A binder at this site on a DNA-binding Xre family transcriptional regulator from Lachnospiraceae had to cover a chemically mixed surface: charged arginines, an aromatic tyrosine and a glycine-containing loop. Burying such polar groups strips away their water, a cost that new interactions must repay.

Target sequence: MIDYSPFWKTLEKSKESWNTLTTEHGVSNYVLLRLKKNEDVSMRTINRLCQILDCQIQDIVEYVP

Starting minibinder, 90 residues: MSIKELISIIISEQTIIIKKASNSSDKKIRSVALDQLDDLADMSKDLRSSEDPEKLFELLKDVFEGYINYYSKNDPDIGKELKDLFDKYL

Computed backbone of the complex, before any changes:
Amino acid sequence: MIDYSPFWKTLEKSKESWNTLTTEHGVSNYVLLRLKKNEDVSMRTINRLCQILDCQIQDIVEYVP
Amino acid sequence: MSIKELISIIISEQTIIIKKASNSSDKKIRSVALDQLDDLADMSKDLRSSEDPEKLFELLKDVFEGYINYYSKNDPDIGKELKDLFDKYL
Repeated sequence: MIDYSPFWKTLEKSKESWNTLTTEHGVSNYVLLRLKKNEDVSMRTINRLCQILDCQIQDIVEYVP
Repeated sequence: MSIKELISIIISEQTIIIKKASNSSDKKIRSVALDQLDDLADMSKDLRSSEDPEKLFELLKDVFEGYINYYSKNDPDIGKELKDLFDKYL
């Protein structure tokens, strides 16, 4: 399965928060709820999260067989 | 009008306004707007299969408030259009 647990750990270590993602970066609560539920998000979203958090894709998502 | 019809109208009208932001001279605003348009398209798909449109409506309101907050800071003309839309329906 695709697991977004790395994203939440990366966010916790960053200067950003759920609130700053929505108010400063325009990431919707719709997207954040999907990440929390391990539901599909677009690669455009993943690209923007990497830019916002200054990280690599493996810091956002992992494959768990 | 039904709640599903109301949700559909609000999604459509938000899409029209946010498409203007996707043509912004600011590269960051264009990128954010394109993501928001993807979200609106996905919510439109969710609406067609929704067993609980009242729950989707609450999420839509929350998302809509987030868009207003973003554009009020980053593109006030777009923010005003979204606020006026919000006040019209919500």

All structures and binding effects described here were predicted by a model and are not experimental findings. Each round mutated the working design, the best binder up to that point.

## Round 1

D35->L/M43->H replaced a binder aspartate salt-bridged to target R44 and R48, and a methionine lying against target Y30, both on helix 2. The starting design was predicted to remain the better binder and was kept. The variant could not be placed reliably on the target, so no contacts explained the loss.

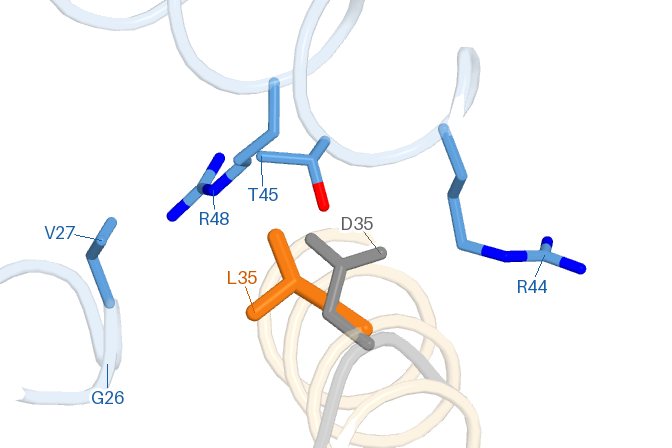
D35->L near target R44, T45 and R48, with the old side chain gray, the new one orange and target residues blue. Only one of the repeated predictions is pictured each time, with dashes for its possible hydrogen bonds; only those that persist from model to model count as bonds in the text.

## Round 2

L34->Y/D42->N/D62->E altered binder residues touching target R44, Y30 and N29, respectively. With these mutations the target was expected to be held about equally tightly, and they were dropped. Binder Y34 and N42 kept their partners, while E62 lost the hydrogen bond to target N29, suggesting that bond was dispensable.

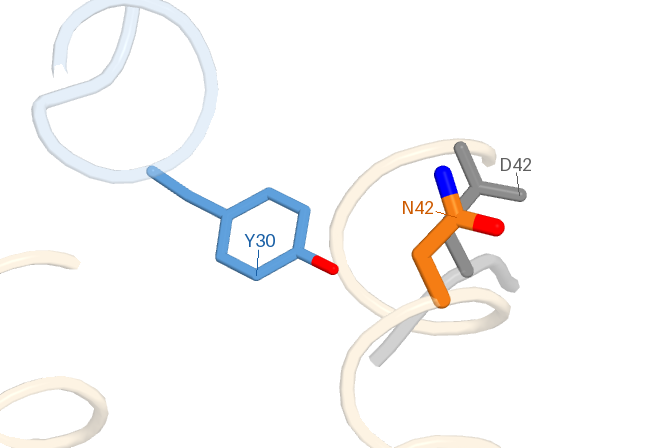
D42->N beside target Y30.

## Round 3

D35->N/D42->M/K73->S changed the binder's partner for both target arginines, a contact with target Y30 and a lysine grazing target T23. The variant's predicted grip was no tighter or looser, and it was set aside. Binder N35 traded salt bridges for hydrogen bonds to target T45, possibly an even exchange. M42 additionally reached target V41, and S73 made no lasting contact.

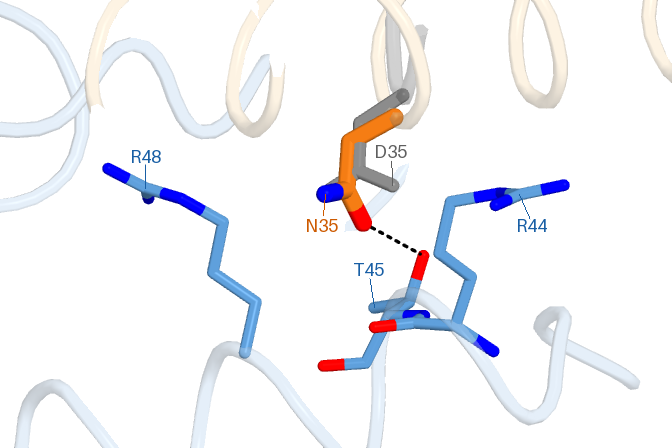
D35->N with target R44, T45 and R48.

## Round 4

D75->L changed a binder loop residue with no persistent target contact. The variant was predicted to match the working design, which stayed. Leucine also found no partner, probably explaining the indifference.

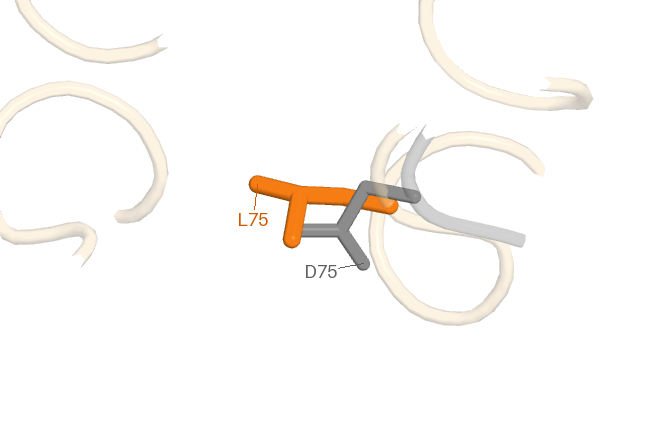
D75->L, with no target residue close enough to draw.

## Round 5

D38->E/D39->P/M43->G affected the binder's salt bridge to target R44, hydrogen bond to S28 and packing against Y30. The target was expected to be held more weakly, so the mutations were rejected. No dependable bound structure emerged. Proline and glycine both destabilize helices and may have disrupted helix 2.

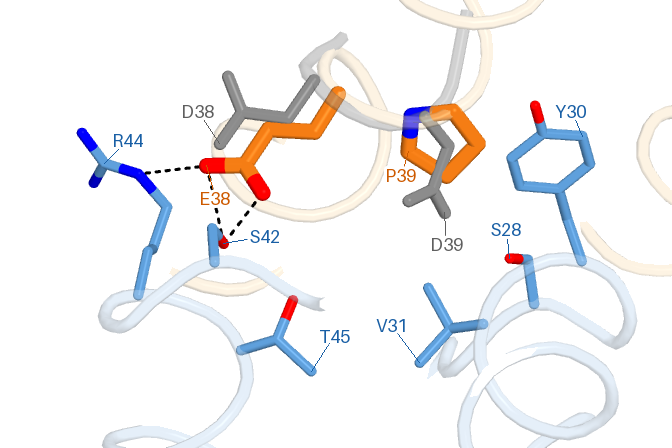
D38->E/D39->P near target S28, Y30, S42 and R44.

## Round 6

S31->E/D39->T replaced a binder serine brushing target R48 and the aspartate contacting target S28 and Y30. The variant's modelled grip was tighter, and it became the working design. Binder E31 only skimmed target R44, R48 and Q51, and T39 retained just target Y30. Binder D35 lost its salt bridge to target R44, but D35 and D38 gained hydrogen bonds to target T45 and S42, respectively. Helix 2 may have seated better, though neither mutation was tested alone.

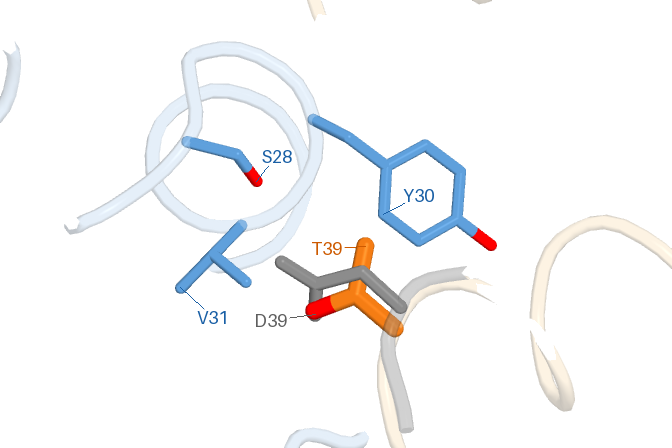
D39->T with target S28, Y30 and V31.

## Round 7

L34->I/V63->M changed binder side chains resting on target R44 and S28. The working design was predicted to be the better binder and was retained. Both replacements kept their partners, while binder D42 exchanged packing on target Y30 for a backbone hydrogen bond. These shifts did not clearly explain the loss.

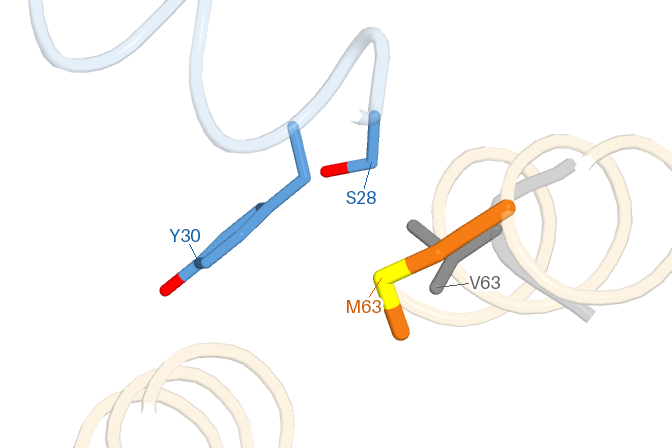
V63->M near target S28 and Y30.

## Round 8

D35->S/T39->Y/D42->F replaced the binder aspartate engaging target R44, T45 and R48, and two residues against target Y30. The target was expected to be held far more weakly, and the set was discarded. The binding position was uncertain; two new rings may have crowded target Y30, or serine may have been too short to replace aspartate.

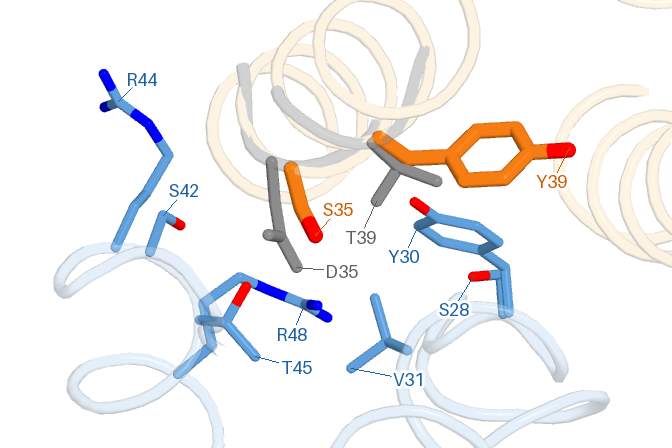
D35->S/T39->Y laid onto the earlier design's pose, near target Y30, R44, T45 and R48.

## Round 9

D62->H/N69->S/Y70->T changed binder helix 3, where D62 hydrogen-bonded to target N29, N69 lacked a partner and Y70 covered target H25 and G26. The variant's predicted grip was looser, and it was dropped. Binder H62 and S69 merely grazed target N29 and T23, and T70 kept only target G26. Losing either the charge or the ring could have been responsible.

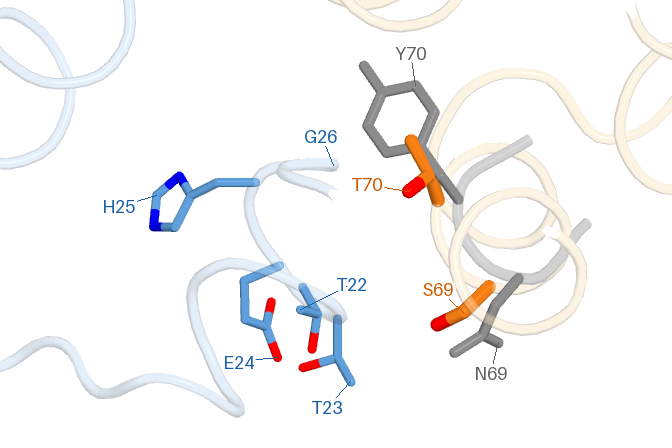
N69->S/Y70->T beside target T23, H25 and G26.

## Round 10

E31->D shortened a binder side chain at the fringe of target R44, R48 and Q51. The variant was computed to match the working design and was not adopted. Aspartate only brushed the arginines, so neither acid apparently contributed much in this setting.

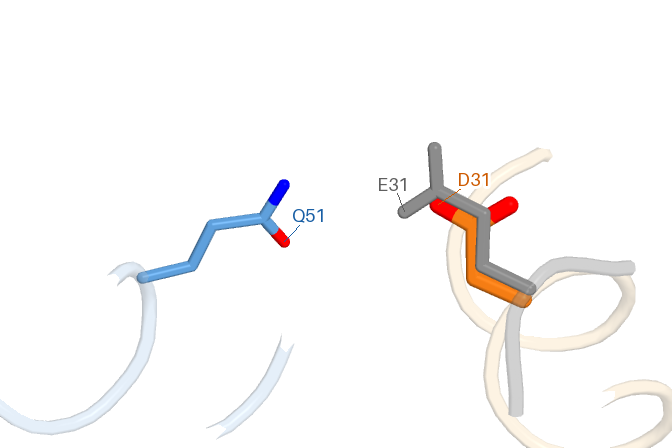
E31->D near target Q51.

## Round 11

G66->T added a side chain where binder helix 3 had no stable target contact. The target was predicted to be held far more tightly, and the mutation was carried forward. Threonine settled against target G26, while binder Q36 and D35 gained hydrogen bonds to the backbones of target G26 and T45. It probably filled a gap over the loop, and replacing glycine may also have steadied the helix.

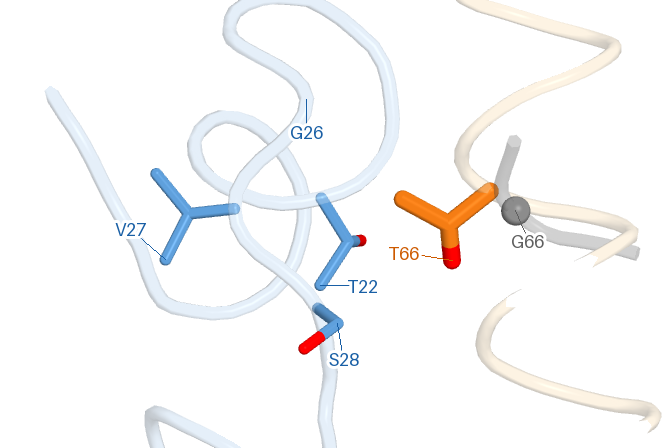
G66->T with target T22, G26, V27 and S28.

## Round 12

D62->N neutralized the binder aspartate hydrogen-bonded to target N29. The variant's modelled grip was far looser, so aspartate stayed. Asparagine preserved that bond, but binder V32 and D35 lost contacts around the target arginines. Since glutamate had been tolerated in round 2, negative charge seemed to matter more than the bond itself.

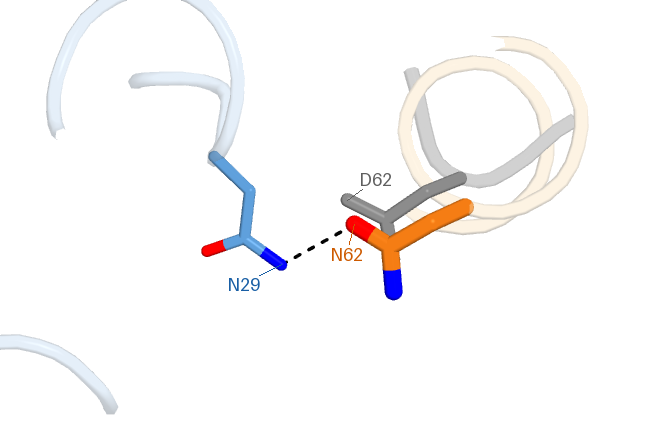
D62->N beside target N29.

## Round 13

E31->D/V32->A/F64->H changed a binder glutamate skimming target R48 and Q51, a valine against R48 and a phenylalanine without steady target contact. The variant was predicted to outperform the working design and replaced it. Binder D31 now hydrogen-bonded to target N47 and Q51, A32 still met target R48, and H64 remained unengaged; D35 lost its remaining salt bridge. Because E31->D alone had been neutral, the smaller alanine may have let aspartate approach, although this was not isolated.

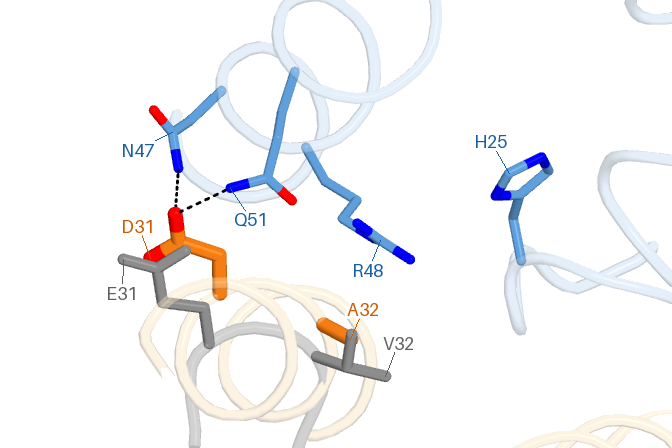
E31->D/V32->A with target N47, R48 and Q51.

## Round 14

Y70->H exchanged the binder ring covering target H25 and G26. The target was expected to be held more weakly, and tyrosine was kept. Histidine lost target H25, suggesting that the smaller ring covered too little of the loop.

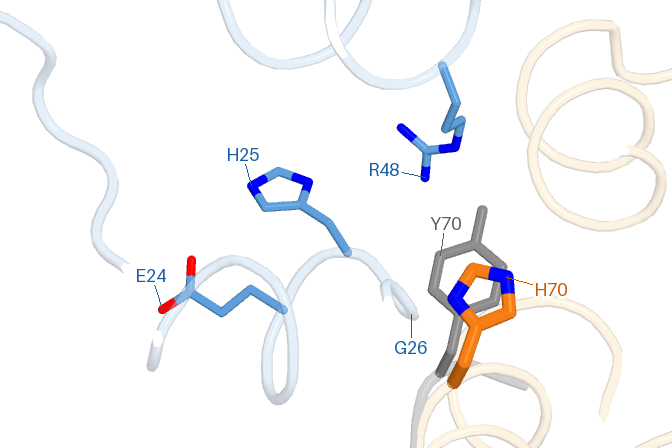
Y70->H near target E24, H25 and G26.

## Round 15

A32->M/D35->L changed two binder residues against target R48, the second also hydrogen-bonded to target T45. The variant's predicted grip was far looser, and it was rejected. Packing survived, but the T45 bond disappeared, as did that between binder D31 and target N47. Added bulk at binder position 32 or lost polarity at 35 plausibly disturbed this polar patch.

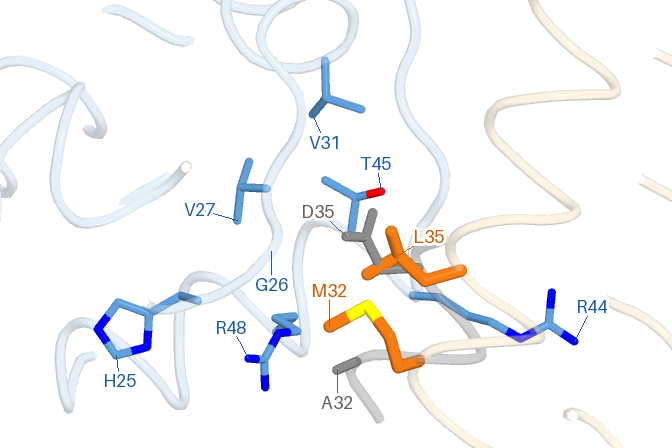
A32->M/D35->L near target R44, T45 and R48.

## Round 16

L34->M/D38->Y replaced a binder leucine against target R44 and an aspartate bonded to target S42 and R44. The variant was predicted to match the working design, which stayed. Methionine kept the leucine's contact, and tyrosine lay against both target residues, its broader surface perhaps offsetting the lost hydrogen bond and salt bridge.

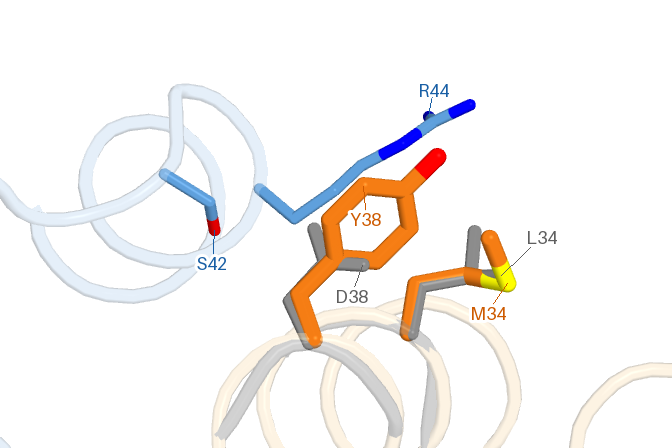
L34->M/D38->Y with target S42 and R44.

## Round 17

D38->E/D46->S/Y70->F altered the binder's contacts with target S42 and R44, with Y30, and with H25 and G26, respectively. The target was expected to be held far more weakly, and the mutations were discarded. Binder E38 and S46 kept their polar bonds but lost some packing, while F70 added target E24. Farther away, binder D31 and A32 lost their contacts, suggesting a shift of helix 2 that could not be assigned to one mutation.

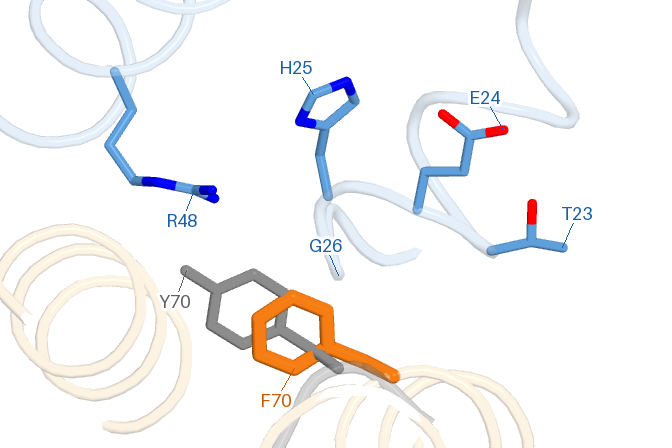
Y70->F near target E24, H25 and G26.

## The resulting design

The best design combined S31->D/V32->A/D39->T/F64->H/G66->T, from rounds 6, 11 and 13. It was predicted to bind far better than the start, with a confidently modelled interface.

Final sequence: MSIKELISIIISEQTIIIKKASNSSDKKIRDAALDQLDTLADMSKDLRSSEDPEKLFELLKDVHETYINYYSKNDPDIGKELKDLFDKYL

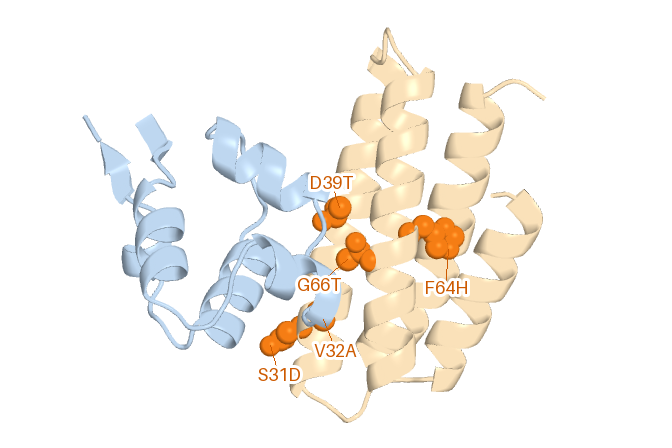
The final complex, with the target pale blue, the binder pale orange and side chains differing from the start as orange spheres.

On binder helix 3, the predictions favored threonine over glycine at 66, against target T22 and G26; a negative charge at 62, near target N29; and tyrosine at 70, across target H25 and G26. Single mutations supported all three.

On helix 2, where the evidence came mostly from combined mutations, they favored aspartate at 31 beside a small residue at 32, facing target N47, Q51 and R48; aspartate or asparagine at 35 for target T45; and threonine at 39 among the residues surrounding target Y30. Binder positions 34, 38 and 42 tolerated some variety, and individual salt bridges appeared replaceable. The predictions argued against neutralizing binder position 62 or shrinking 70 and, less certainly, against leucine at 35, paired aromatics at 39 and 42, and proline or glycine within helix 2.